Researcher: The target is a putative DNA packaging protein, possibly a single domain of it, and the site is a mostly helical surface. The binder is an 81-residue minibinder.

Target sequence: MILSVDEVKNYLRVDYDEDDILIQDLIESAEDYLYNATGKKFTEKNKLAKRYCLALVYDWYKDKGMNIRATKNTTVSEKVKYTLQSILLQLKFCKEEDT

Starting binder: SEEEMAEELARAAERSGILFEGADDPDGPVMLDLIEEALEQNPELFRLFRAAVGDRAGPAMRALLERVEREVERQEREANQ

Predicted structure:
């Protein structure tokens, strides 16, 4: 587990609870995507993995999770796509001790 | 290679609009935070990225690079203890 709902709410500046279940689902989807894409199980100790999952949840949350089922197909907005792809490569090839 | 990764990250920053401007776009801070963390985790990537962006960096990216430089220097001091 890399992210908590409270961390995401703080980052997104969400001050209400109505979306907590959606946010949790998005967190789980982001962590699953990262594992499936890299073959590595990251922990909260890897701050880049944490930031990567935050960016995914941010991108998906602005559409209120409309793309959550498509996240298994890696749909993100065009603007953030290239940065996320570059960072994913760094995570995929990091050393095992850095997970 | 780290050189290829640095060039791709610089191109990604340019394509997403955060190389020159950054701060006014709602997505800008999210992408800047990602880049900052990636560079702090990989000092060689940082030095290559800085060289690749050169004087094209706008105010937000320049501030990011300065923060990363301080953090990399801090890490190197701790590693030498």

How do they meet?

Modeller: Every structure and outcome here is a computed prediction, with no experimental measurement behind it. Binder helix 2 lies across target Y11, L48, Y52, A55, Y58, V80, T83 and I87, a largely nonpolar patch bordered by positively charged K47, R51, K62 and K79. Binder helix 1 reaches target Y82, T83 and L89. Each round mutates the incumbent, the best binder so far.

Researcher: Round 1 is D25N/D27F/D33E. What do those aspartates do, and how does replacing them go?

Modeller: They form salt bridges with target K79, K62 and R51, respectively. Binder D27 also hydrogen-bonds to target Y58, and D33 to target Y11. The modelled interaction gets much weaker, with no reliable pose. Removing two negative charges beside lysines is a plausible cause, though no mutation is isolated.

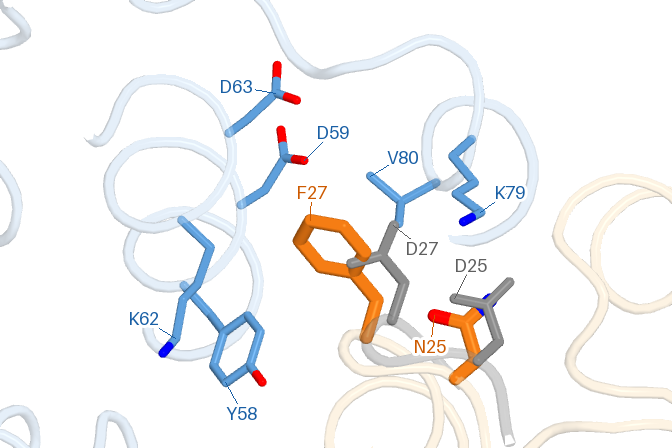
D27F and D25N near target Y58, K62 and K79, with old side chains gray, new ones orange and target residues blue. Here and below, any dashes link polar atoms that lie close in one sampled model; some don't hold up in repeat predictions, and the text doesn't count them.

Researcher: In round 2, A38Q replaces an alanine that rests against target L48 and makes a backbone hydrogen bond with target Q90. What happens?

Modeller: It is predicted to weaken binding sharply, and the binder's placement becomes uncertain. Glutamine is probably too long or too polar for a spot that suits a methyl group.

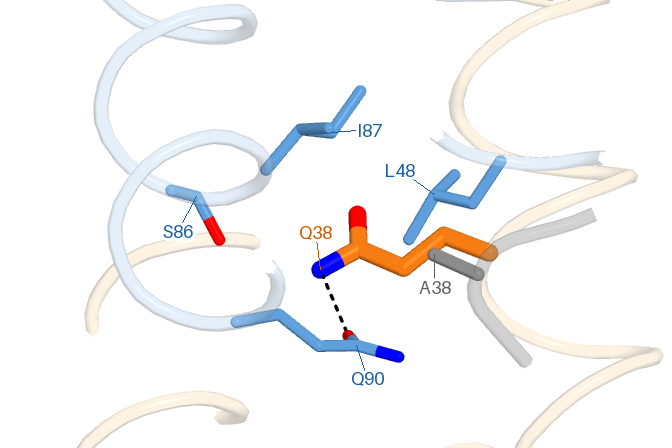
A38Q beside target L48, I87 and Q90.

Researcher: What about round 3, E8L/R15E/E37V?

Modeller: Binder E8 grazes target S86 and L89, R15 lies against target Y82, and E37 against target K47, L48 and R51. The combination is expected to reduce affinity. No dependable pose emerges, so contacts cannot say why.

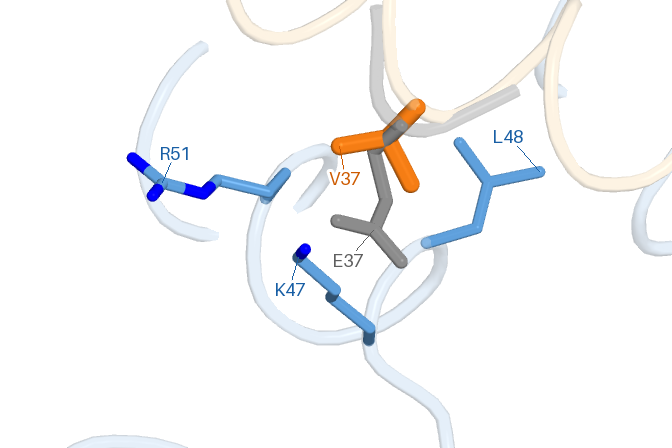
E37V beside target K47, L48 and R51.

Researcher: Round 4 is R15K/E37V, again changing the residues against target Y82 and the patch around L48. How does this pair fare?

Modeller: The modelled interaction gets stronger, making this the incumbent. Both new residues keep their predecessors' partners. Binder M5 gains target Q90 and F93, and binder S16 hydrogen-bonds to the target K79 backbone, while a few contacts lapse, including binder A38's bond to Q90. Valine may suit L48 and the hydrocarbon stems of K47 and R51, but the credit belongs to the pair. E37V alone now seems an unlikely explanation for round 3.

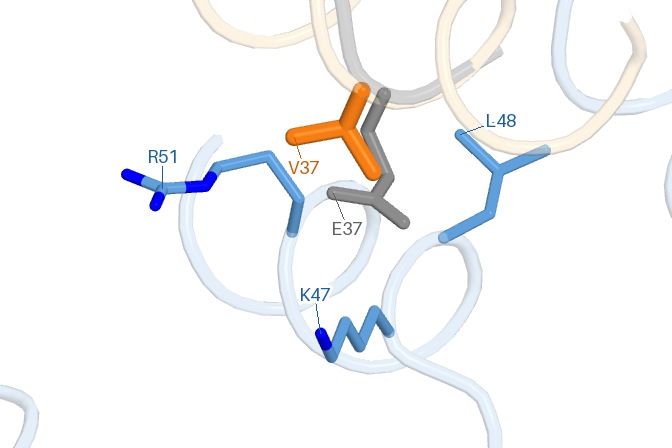
E37V with target K47, L48 and R51.

Researcher: Round 5, G28T/V72I, changes residues in helices 2 and 4 that have no persistent target contact. Does it matter?

Modeller: It is expected to enhance affinity, and both mutations carry forward. Binder T28 brushes target K79, binder D27 now leans on that lysine, and I72 still lacks a regular partner. Replacing flexible glycine might steady helix 2, although a contribution from I72 cannot be excluded.

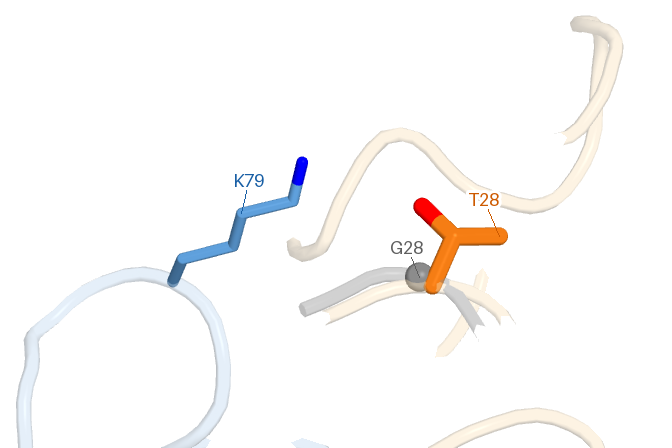
G28T near target K79.

Researcher: Round 6 is A12L/V37I. The alanine touches target Y82, and the valine target K47 and L48. What is the prediction?

Modeller: Much weaker modelled binding, without a trustworthy arrangement of the chains. Both side chains grow, so crowding at either position is possible.

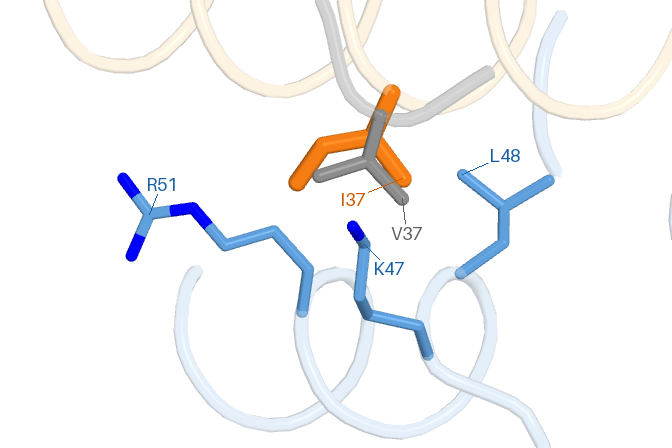
V37I next to target K47, L48 and R51.

Researcher: And L9I/A12R/Q41S in round 7?

Modeller: Binder L9 has a backbone hydrogen bond with target S86, A12 meets target Y82, and Q41 skims target L48. Predicted affinity falls steeply, and the pose is unresolved. A large residue at position 12 is again a suspect, but two other mutations accompany it.

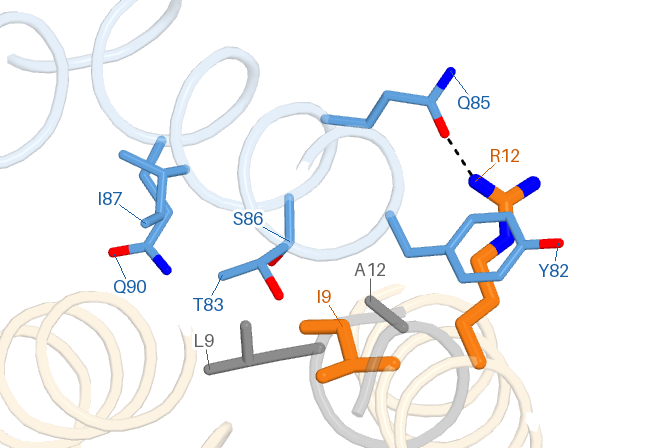
A12R and L9I near target Y82, T83 and S86.

Researcher: Round 8 is S16I alone. That serine hydrogen-bonds to target T83 and the backbone of target K79. How does isoleucine compare?

Modeller: It is predicted to weaken binding. I16 rests on K79 but makes neither bond. Despite a new salt bridge from binder E40 to target K47, binder M5 loses target F93, and D27 stops packing against target Y58. A small polar residue seems to fit here better than a bulky branched one.

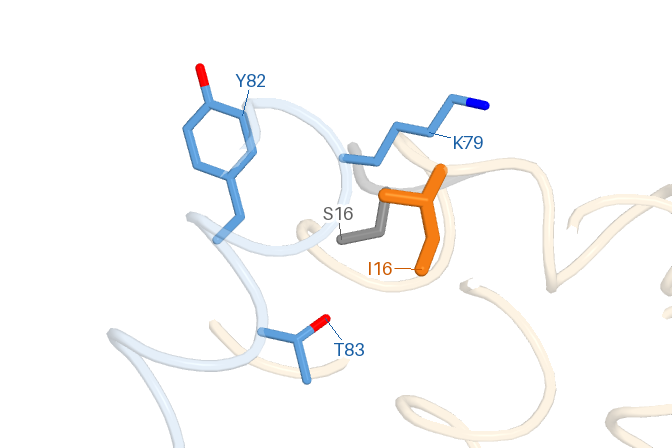
S16I beside target K79, Y82 and T83.

Researcher: Round 9, K15R/S16A/A38Q, changes that same serine and the residues against target Y82 and L48. What follows?

Modeller: The modelled interaction gets far weaker, leaving no clear docking position. A38Q was damaging alone and could account for this, so little can be concluded about the other two.

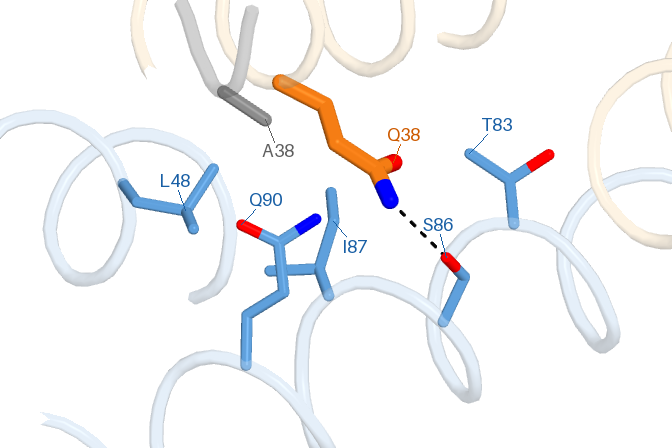
A38Q among target L48, T83, I87 and Q90.

Researcher: How does round 10, A12L/S16L/V30I, turn out?

Modeller: Binder A12 contacts target Y82, S16 bonds to target K79 and T83, and V30 nestles among target Y11, A55 and Y58. The trio is expected to reduce affinity greatly. L12 now meets target Q85 and S86, L16 meets target Y82 and T83, and I30 loses Y11. Binder M5, E8 and L9 all pick up target L89, suggesting that added bulk shifts helix 1. New hydrophobic contacts need not mean a better fit.

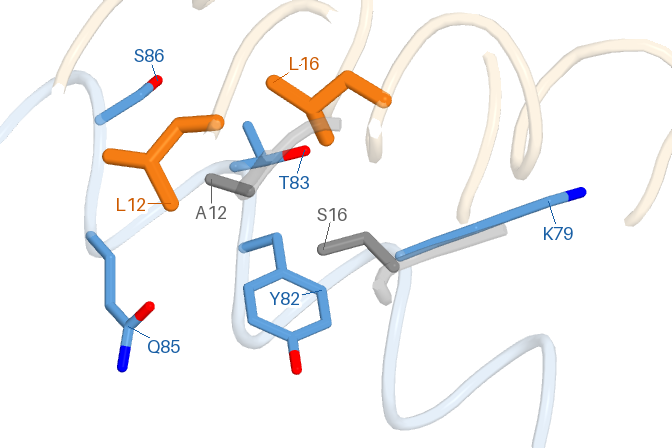
S16L and A12L near target Y82, T83, Q85 and S86, with the old binder laid onto the new pose.

Researcher: Round 11 is P26I, at a helix 2 proline whose backbone hydrogen-bonds to target Y58. What changes?

Modeller: Binding is predicted to weaken greatly. Yet I26 keeps that bond and adds packing against Y58, while binder V37 gains target R51. The contacts do not explain the loss. Proline's rigidity may help shape the start of the helix.

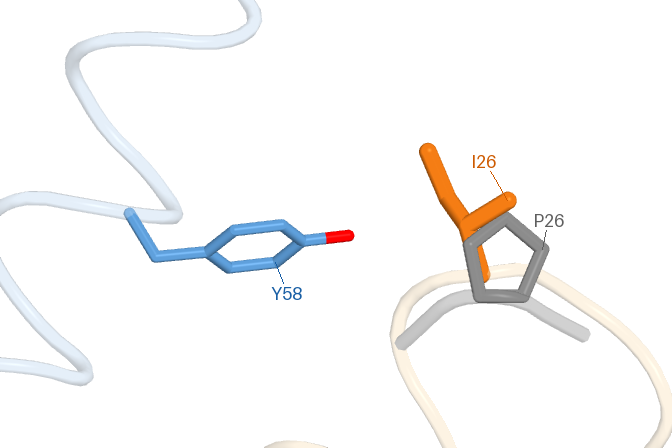
P26I beside target Y58.

Researcher: Round 12, P29A, replaces another helix 2 proline, one without a lasting target contact. What is the result?

Modeller: The modelled interaction gets much stronger, and this becomes the incumbent. A29 has no lasting contact either, but binder M31 reaches target L84, and T28 hydrogen-bonds to target K79. Binder S16 loses its hydrogen bonds, and D25 its packing against K79. Proline lacks the amide hydrogen used in helical bonding, so alanine probably lets this stretch form a better helix. Position 26, nearer the helix's start, would have less need of that hydrogen.

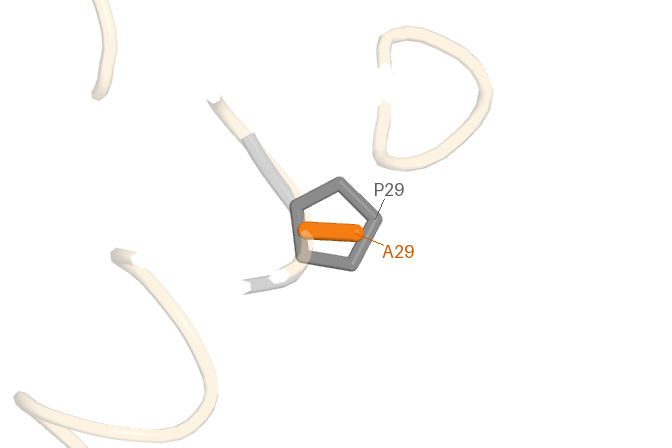
P29A, with no target residue close enough to be drawn.

Researcher: Round 13 is A12P/D33K. The alanine sits against target Y82, and the aspartate hydrogen-bonds to target Y11. How does it fare?

Modeller: Expected affinity drops sharply, and the complex has no convincing geometry. Proline could disrupt helix 1, while lysine could forfeit the Y11 bond and repel target R51. Either might be responsible.

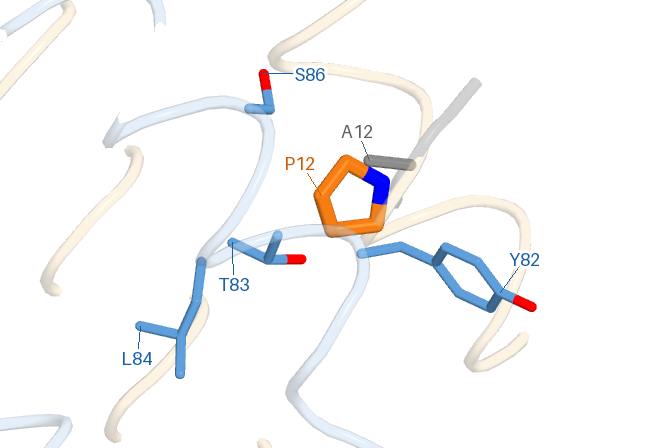
A12P near target Y82, T83 and S86, with the variant laid onto the earlier design's pose.

Researcher: What does E8I/V30T/L34I do in round 14?

Modeller: Binder E8 touches target S86, V30 contacts target Y11, A55 and Y58, and L34 lies against target R51, Y52 and I87. The set is predicted to weaken binding severely, and no pose can be trusted. Threonine brings a hydroxyl into a nonpolar patch, and all three replacements branch close to the backbone, which may compromise shape or helicity.

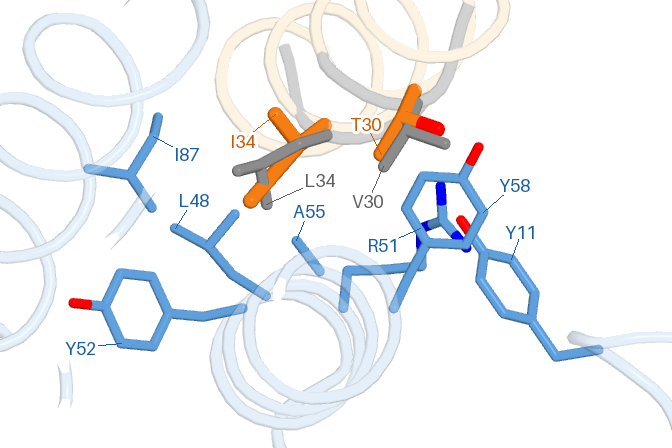
L34I and V30T among target Y11, Y52, A55, Y58 and I87.

Researcher: Round 15 is A13V/E14A/T28V. Binder A13 grazes target T83, E14 has no regular partner, and T28 hydrogen-bonds to target K79. What comes of it?

Modeller: It is predicted to strengthen binding, so all three join the incumbent. V13 and V28 only brush T83 and K79, respectively. Binder S16 gains a backbone hydrogen bond with K79, while binder D25 loses its salt bridge to it. These contacts offer no clear explanation, but the threonine's hydrogen bond appears dispensable.

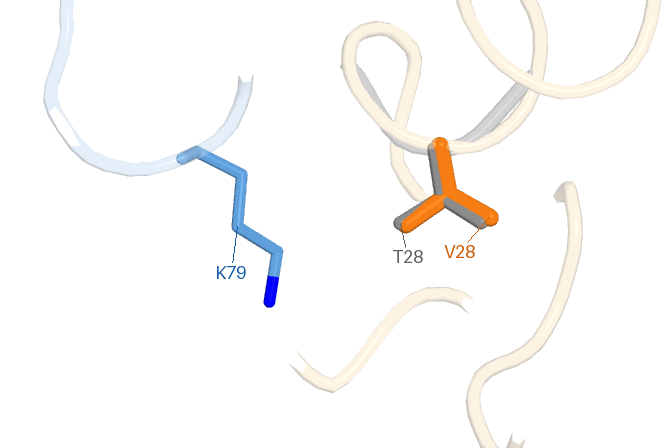
T28V near target K79.

Researcher: In round 16, E8Q/L9V/V30F changes two residues beside target S86 and the valine against target Y11, A55 and Y58. What is the effect?

Modeller: The modelled interaction gets far weaker, with the binder's position left in doubt. Phenylalanine may overfill the valine's space. Every replacement at position 30 so far fares badly, though always alongside other mutations.

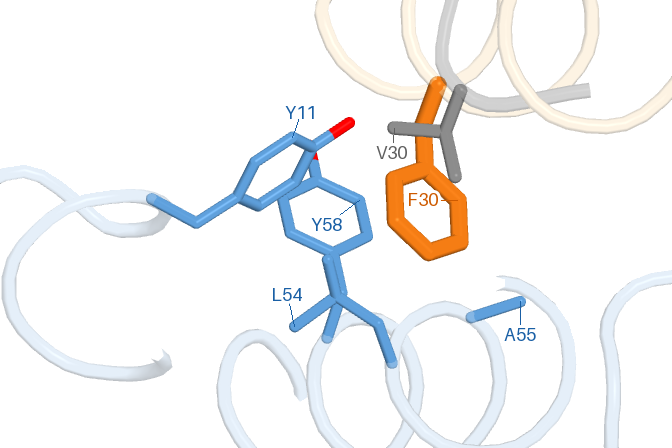
V30F among target Y11, L54, A55 and Y58.

Researcher: And round 17, G17Y/L34H?

Modeller: Binder G17, in a loop, lightly touches target K79, and L34 sits against target R51, Y52 and I87. A large reduction in affinity is expected, and the new contacts cannot be reliably assigned. Polar histidine may suit the leucine's surroundings poorly, or the loop may need glycine's flexibility.

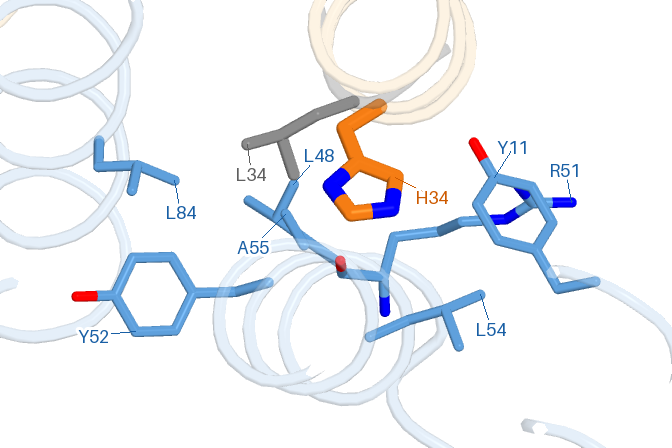
L34H near target L48, R51, Y52 and A55, with the variant laid onto the earlier design's pose.

Researcher: Round 18 is L9K/D27E. What do these positions touch, and what happens?

Modeller: Binder L9 contacts target S86. Binder D27 hydrogen-bonds to target Y58, pairs with K62, lies against K79 and V80, and sits near the target's like-charged D59. The mutations are predicted to weaken binding greatly, and no credible pose results. Glutamate keeps the charge but may be too long for that network, although the new charge at position 9 could also be responsible.

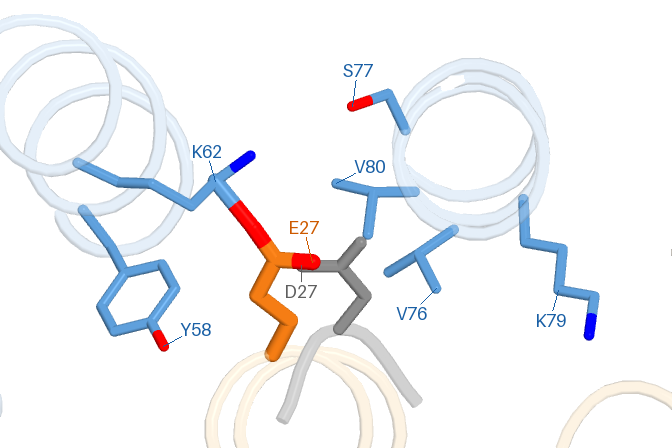
D27E near target Y58, K62, K79 and V80.

Researcher: Which design comes out best overall?

Modeller: The incumbent from round 15, which carries A13V/E14A/R15K/G28V/P29A/E37V/V72I. Its interface is confidently modelled, and its predicted binding is much stronger than the starting design's.

Final binder: SEEEMAEELARAVAKSGILFEGADDPDVAVMLDLIEVALEQNPELFRLFRAAVGDRAGPAMRALLERVEREIERQEREANQ

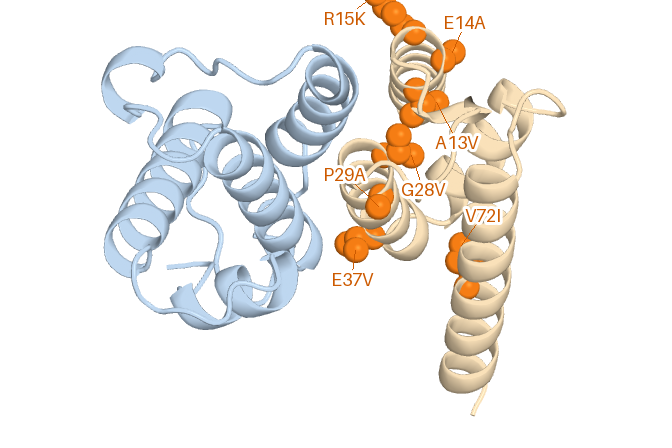
The final complex, with the target pale blue, the binder pale orange and side chains that differ from the start as orange spheres.

Researcher: What does this target want from a binder?

Modeller: The predictions favor a closely fitted nonpolar face on helix 2. Binder V30 meets target Y11, A55 and Y58; M31 meets target V80, T83 and L84; L34 meets target R51, Y52 and I87; and V37 and a small A38 cover target L48. Aspartates supply polar anchors, binder D27 to target Y58 and K62, and D33 to target Y11. On helix 1, M5 reaches target Q90 and F93, L9 meets target S86, and A12 and K15 touch target Y82. The binder's small, polar S16 and acidic E21 engage target K79.

The predictions also favor proline at binder position 26 but alanine at 29, so backbone shape appears to matter even without direct contact. Single mutations argue against isoleucine at 16 or 26 and glutamine at 38. Less certainly, because those mutations come in groups, the predictions favor keeping L9, D27, V30, D33 and L34 and avoiding bulk or proline at position 12.